# A nanobody interface on a Rhodospirillales helix-turn-helix protein

The starting design is a nanobody (VHH) set against the helices and an adjoining loop of a helix-turn-helix protein from Rhodospirillales. All structures and outcomes here are model predictions, not experimental results.

Target: MAYKKKPNPQPIQAAEPISRLLTPEEAGQLMGVAAQTLAHWRNRGCGPRYLTLTARCIRYDEAVLRAWLDSRIRASTAENEE

Starting design: QVQLQESGGGLVQAGGSLRLSCVASGRTNSTYLDVWFRQAPGKERKFVAAIVNLITLYAESVKGRFTISRDNAKNTVHLQMNSLKPEDTAVYYCHSWDLNTEKQYWGKGTQVTVSS

Here is the predicted structure of the unmutated complex.
Amino acid sequence: MAYKKKPNPQPIQAAEPISRLLTPEEAGQLMGVAAQTLAHWRNRGCGPRYLTLTARCIRYDEAVLRAWLDSRIRASTAENEE
Amino acid sequence: QVQLQESGGGLVQAGGSLRLSCVASGRTNSTYLDVWFRQAPGKERKFVAAIVNLITLYAESVKGRFTISRDNAKNTVHLQMNSLKPEDTAVYYCHSWDLNTEKQYWGKGTQVTVSS
Repeated sequence: MAYKKKPNPQPIQAAEPISRLLTPEEAGQLMGVAAQTLAHWRNRGCGPRYLTLTARCIRYDEAVLRAWLDSRIRASTAENEE
Repeated sequence: QVQLQESGGGLVQAGGSLRLSCVASGRTNSTYLDVWFRQAPGKERKFVAAIVNLITLYAESVKGRFTISRDNAKNTVHLQMNSLKPEDTAVYYCHSWDLNTEKQYWGKGTQVTVSS
């Protein structure tokens, strides 16, 4: 499964020219949720998109985590537009 | 029952600063995505800033001017608003989303008015 990263002509002081891949434990630490919560979301077919590098090796892209949070925030606003 | 109460709104001249606070009560030992929204008269409610643990997010229109932060000991989320402009005039709402239960909570809002 692939995702697209936007090219961005940015200054060198940006220390992240490509996005970082995180283990479920690292992603959970960043978001403040347990890795088991992330696994539950994967099993339910929801939550942040993830990569399967091998049959059982799950990784999260930090930029994709941030985009997922943004989309959830925007969905909350749309749900209240009635 | 989580309850959210905003404070710190008011009237301020353009270029000024305000600090909004949202005090939460009844929170559990869960993980909360805390969000500030704002709604100008006759307009849709719009995202301003969000915080969850180590992640902060900002609307493009407020980046560099607004800072969201959280004081876990006081169950309080803050929005520091600097370099205020008349277009920042709105009711600001605190919103909290329990990521584990998916329950969502809203405050009643606080008015911010920026005069030129």

Numbering is sequential along each chain rather than by an antibody scheme. The binder's CDR2, from V52 to L57, lies across target residues Q29 to G32, R66 and L69. Binder V35, F37 and F47 gather around target I73, while CDR3 reaches target W41, R44 and R72. Each step makes substitutions in the template, the best design so far.

## CDR2 and the flanking loops

The first step is T31S/L57F. Binder T31 hydrogen-bonds to the backbone of target G32 and touches V33; binder L57 rests on target R66 and L69. With these substitutions, the modelled complex seems more loosely bound. No reliable pose emerges, perhaps because the rigid ring fits less well than leucine.

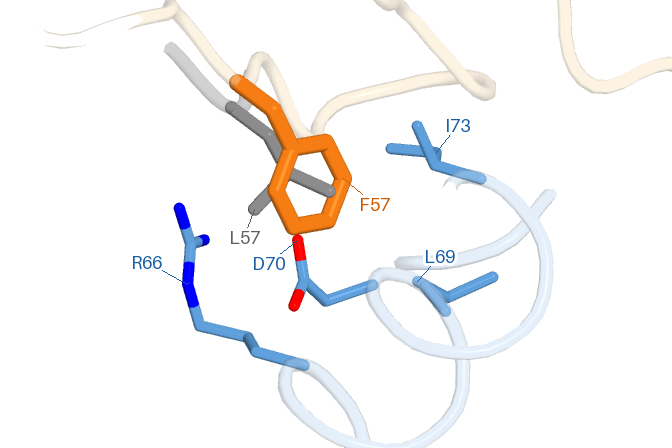
L57F beside target R66, L69, D70 and I73, with the old side chain gray, the new one orange and target residues blue. Only one of the repeated predictions is pictured each time, with dashes for its possible hydrogen bonds; the text goes by what most predictions agree on, which may be fewer bonds.

Next is T56I/Q104N. Binder T56 makes a backbone hydrogen bond to target R66, and Q104 grazes target S76 and E79. Following this pair, the binder is predicted to bind far more tightly, and it becomes the template. The backbone bond survives, N104 remains peripheral, and binder W97 gains target W68, although T31 loses target V33. These small shifts do not explain so large a gain.

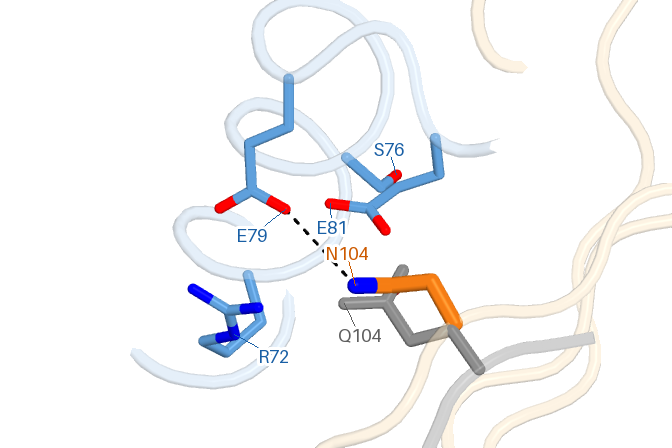
Q104N near target R72, S76, E79 and E81.

In N53L/I55F/L57M/L99S, binder N53 bonds to the backbone of target Q29, I55 nestles among target L30, M31, R66 and L69, L57 touches target R66, and L99 touches target V33. The prediction is that this variant binds far less tightly than the template. It has no dependable pose; losing the amide's hydrogen bond while crowding the site of I55 could be responsible.

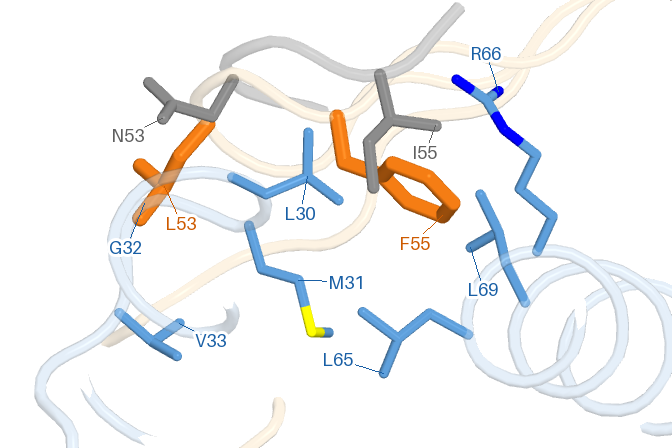
I55F and N53L around target L30, M31, G32, R66 and L69.

I56T/N100D restores threonine at the backbone bond to target R66 and changes binder N100, which brushes target T37. Introduced into the template, the pair is a predicted setback for binding. Both contacts persist, and binder T31 and L33 pick up target V33 and I73, so the contacts offer no clear cause.

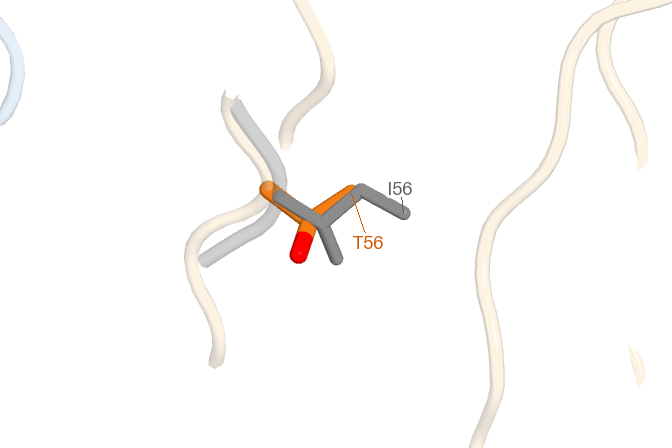
I56T, with no target residue close enough to draw.

T31P/I56T combines the same reversion with a change to the threonine bonded to target G32. By the model's reckoning, this is a weaker binder than the template. P31 touches target V33 but loses the hydrogen bond, which proline cannot donate, and binder I55 loses target M31. This and the previous step may both suggest that I56 suits the current template, but neither isolates it.

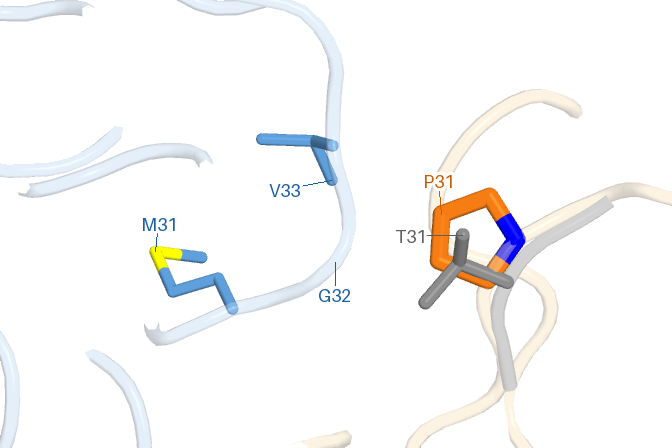
T31P beside target M31, G32 and V33.

V52A/N100D shortens binder V52, which sits against target L69, and alters N100 near target T37. With these changes, the computed complex seems far more loosely bound. A52 hardly reaches target L30, M31 or L69, and D100 still only brushes T37. Thinner hydrophobic packing in this setting is a plausible cause.

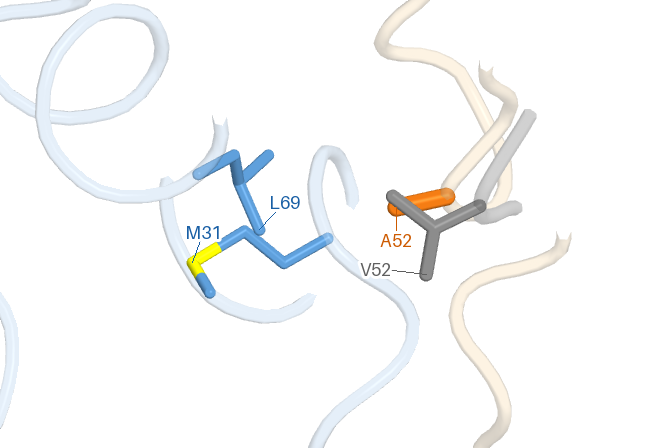
V52A next to target M31 and L69.

I55A/L57Y/N100S/N104L changes the binder's I55, set among target L30, M31, R66 and L69, its L57 on target R66, and two peripheral CDR3 asparagines. Following these substitutions, the binder is expected to hold the target much less tightly. The model finds no convincing pose, possibly because alanine leaves the hydrophobic site unfilled.

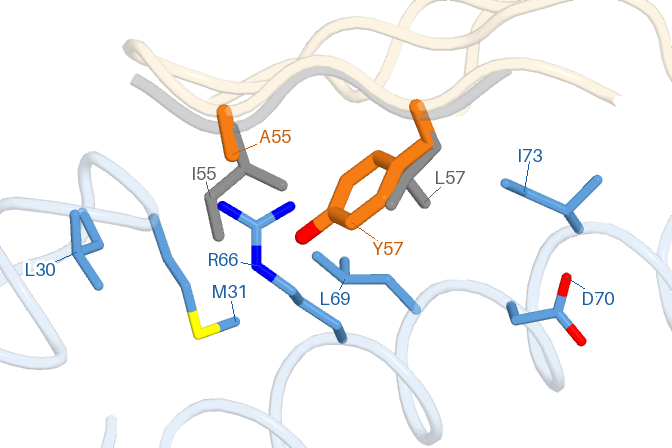
L57Y and I55A, laid onto the template's pose, near target L30, M31, R66, L69, D70 and I73.

## CDR3 and the helical face

T31L/L33M/L99Y/E102K touches two loops. Binder T31 bonds to target G32, L33 grazes target L69 and I73, L99 meets target V33, and E102 forms a salt bridge with target R44. In the model, the variant binds far less tightly than the template. M33 reaches target R72 and Y99 reaches target T37 and W41, but L31 has no stable contact and binder I56 and L57 let go of target R66. K102 puts a positive charge beside R44, probably turning attraction into repulsion.

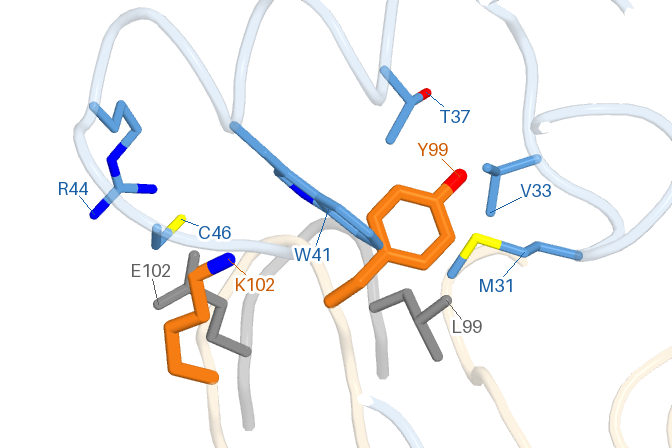
L99Y and E102K near target V33, T37, W41 and R44.

In V52I/L57Y/H95N/W97Y, the four original residues lie against target L69, R66, S76 and the W68–R72 pair, respectively. Together the substitutions are a large predicted setback for binding. Y57 bonds to the backbone of target R66 and spreads over L69, D70 and I73. However, N95 scarcely reaches target S76, Y97 loses target W68, and binder F37 loses target I73. The tyrosine at 57 may gain its contacts by displacing others.

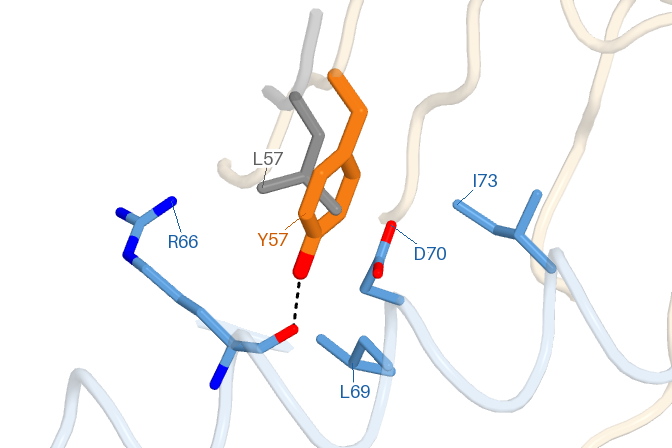
L57Y against target R66, L69, D70 and I73.

## CDR2 along the target backbone

A50V/N53Q/I56L/L57F alters binder A50, just within reach of target I73, N53, bonded to target Q29, and the two residues at target R66. By the model's reckoning, the result is a much weaker binder. Its pose is uncertain. Glutamine keeps the amide but may be too long for the backbone bond, and the added bulk could also interfere.

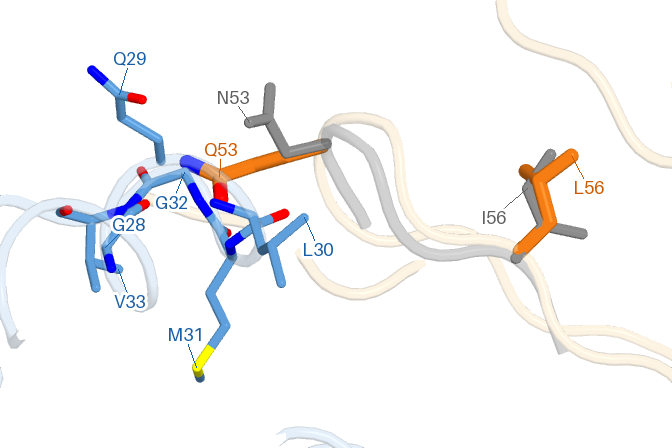
N53Q and I56L, laid onto the template's pose, with target G28 to V33.

L54Q/I55D replaces two hydrophobic residues that cover target L30; binder L54 also pairs with its backbone, and I55 extends to target M31, R66 and L69. With this pair, the predicted complex seems far more loosely bound. No trustworthy pose remains, probably because burying an amide and a carboxylate against nonpolar side chains costs them their water.

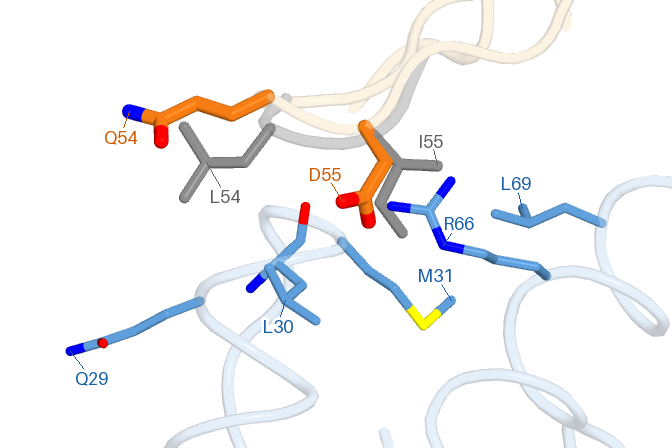
I55D and L54Q, laid onto the template's pose, near target Q29, L30, M31, R66 and L69.

## The surface around target W41 and its neighbors

T31P/I56T/W97L/N100D changes binder T31 at target G32, I56 at target R66, W97 on target W68 and R72, and N100 near target T37. Following these substitutions, the binder is predicted to bind more tightly, and it becomes the template. P31 lies against target V33 and W41, and L97 keeps target R72. D100 hydrogen-bonds to target W41 and takes over the salt bridge to R44 from binder E102, while binder H95 bonds to target S76. Three of these substitutions appeared in earlier losing variants. The smaller residue at 97 may let CDR3 settle differently, though it is never tested alone.

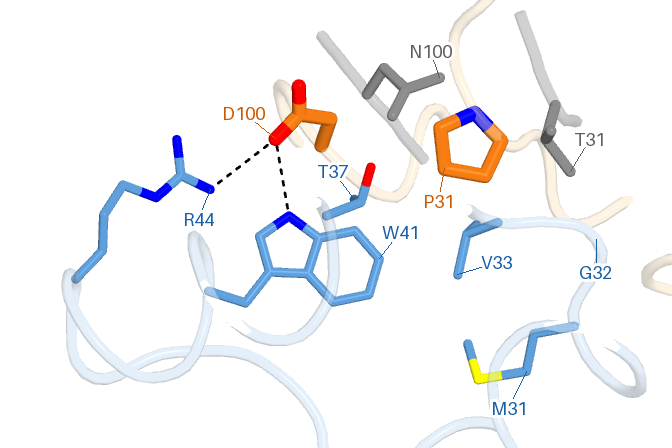
T31P and N100D near target V33, T37, W41 and R44.

N53V/L54F returns to CDR2, where N53 bonds to the backbone of target Q29 and L54 touches target Q29 and L30. The model expects this variant to bind less tightly than the template. V53 still covers target M31 and G32, and F54 keeps the backbone pairing with target L30, but both lose Q29. Valine's lack of a polar side chain is a likely contributor.

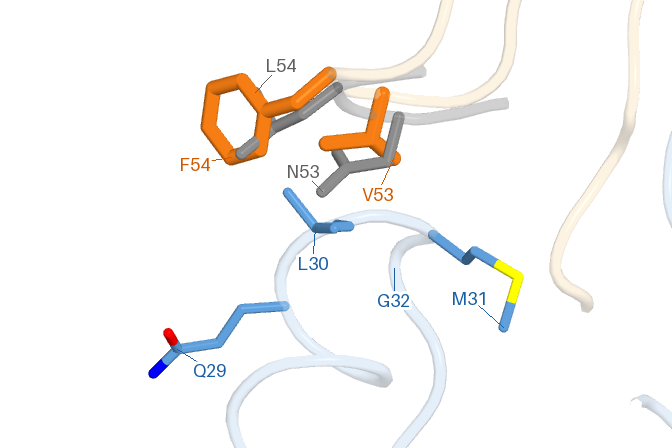
N53V and L54F beside target Q29, L30, M31 and G32.

In N29D/V52A/L97I/K103R, binder N29 and K103 have no lasting target contact, V52 touches target M31 and L69, and L97 touches target R72. The set is a predicted improvement for binding and is carried forward. D29 and R103 stay clear of the target, I97 shifts onto target I73 and S76, and binder I55 gains a backbone bond to target L30. A52 now keeps both contacts, unlike before, suggesting that the size needed here depends on the surrounding loops.

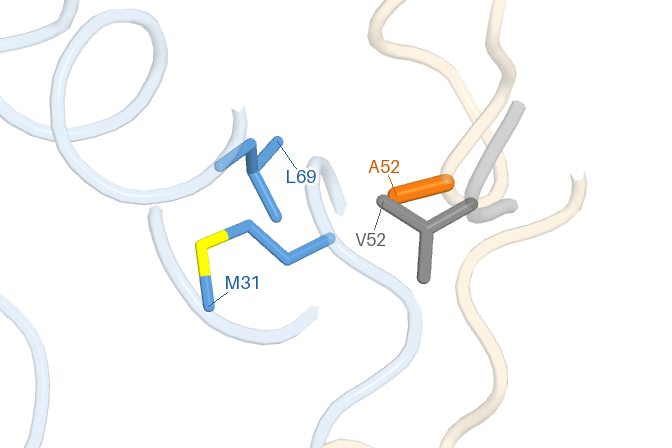
V52A against target M31 and L69.

L99G/D100E changes binder L99, now lodged among target W41, W68, L69 and R72, and D100, paired with target W41 and R44. By the model's reckoning, this is a far weaker binder. No clear pose is found. Glycine probably empties the hydrophobic site and loosens the loop, while glutamate may overreach its partners.

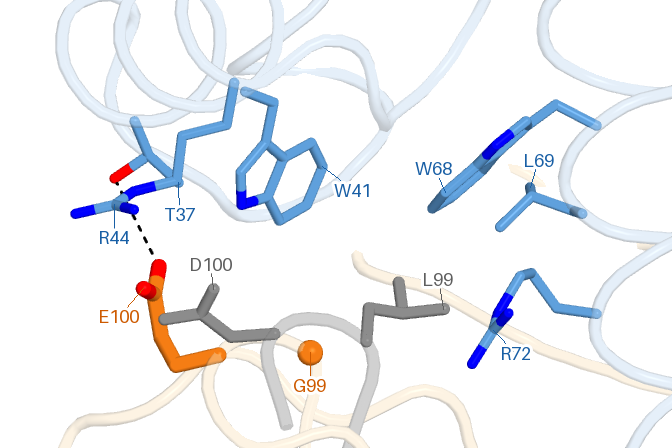
L99G and D100E near target W41, R44, W68, L69 and R72.

P31K/L33D/N53H/H95F replaces binder P31 on target V33 and W41, L33 on target L69 and I73, and the hydrogen-bonding N53 and H95, at target Q29 and S76. With these substitutions, the modelled complex seems much more loosely bound. The pose is again unresolved, plausibly because charges land on nonpolar surfaces while polar anchors are disturbed.

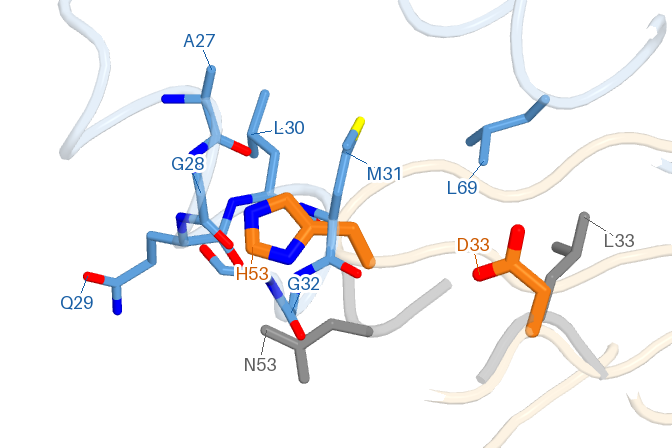
L33D and N53H, laid onto the template's pose, with target A27 to V33 and L69.

## The interface as a whole

The best design is the template produced by N29D/V52A/L97I/K103R. It differs from the start by N29D/T31P/V52A/W97I/N100D/K103R/Q104N and is predicted to bind far more tightly, with a confidently modelled interface.

Final design: QVQLQESGGGLVQAGGSLRLSCVASGRTDSPYLDVWFRQAPGKERKFVAAIANLITLYAESVKGRFTISRDNAKNTVHLQMNSLKPEDTAVYYCHSIDLDTERNYWGKGTQVTVSS

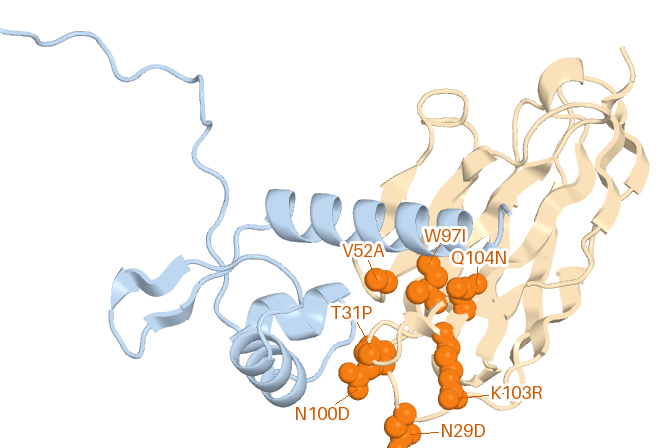
The final complex, with the target pale blue, the binder pale orange and side chains that differ from the start as orange spheres.

The predictions favor a CDR2 that pairs with the target backbone at Q29 and L30, using asparagine at binder position 53 and aliphatic side chains at 54, 55 and 57. Target L69 and I73 suit a nonpolar cover, supplied by binder L33, V35, F37, F47, A52 and I97, while binder P31 and L99 meet target W41. Around this core, the predictions favor acidic residues at binder positions 100 and 102, facing target R44 and R72, and hydrogen-bonding residues at 95 and 104, facing target S76 and N80.

They disfavor charges on the hydrophobic patches, a positive residue near target R44, aromatic rings at binder position 57, and stripping the side chains from 55 or 99. Every step combines substitutions, so these preferences are inferred from combinations and may shift with the neighboring residues.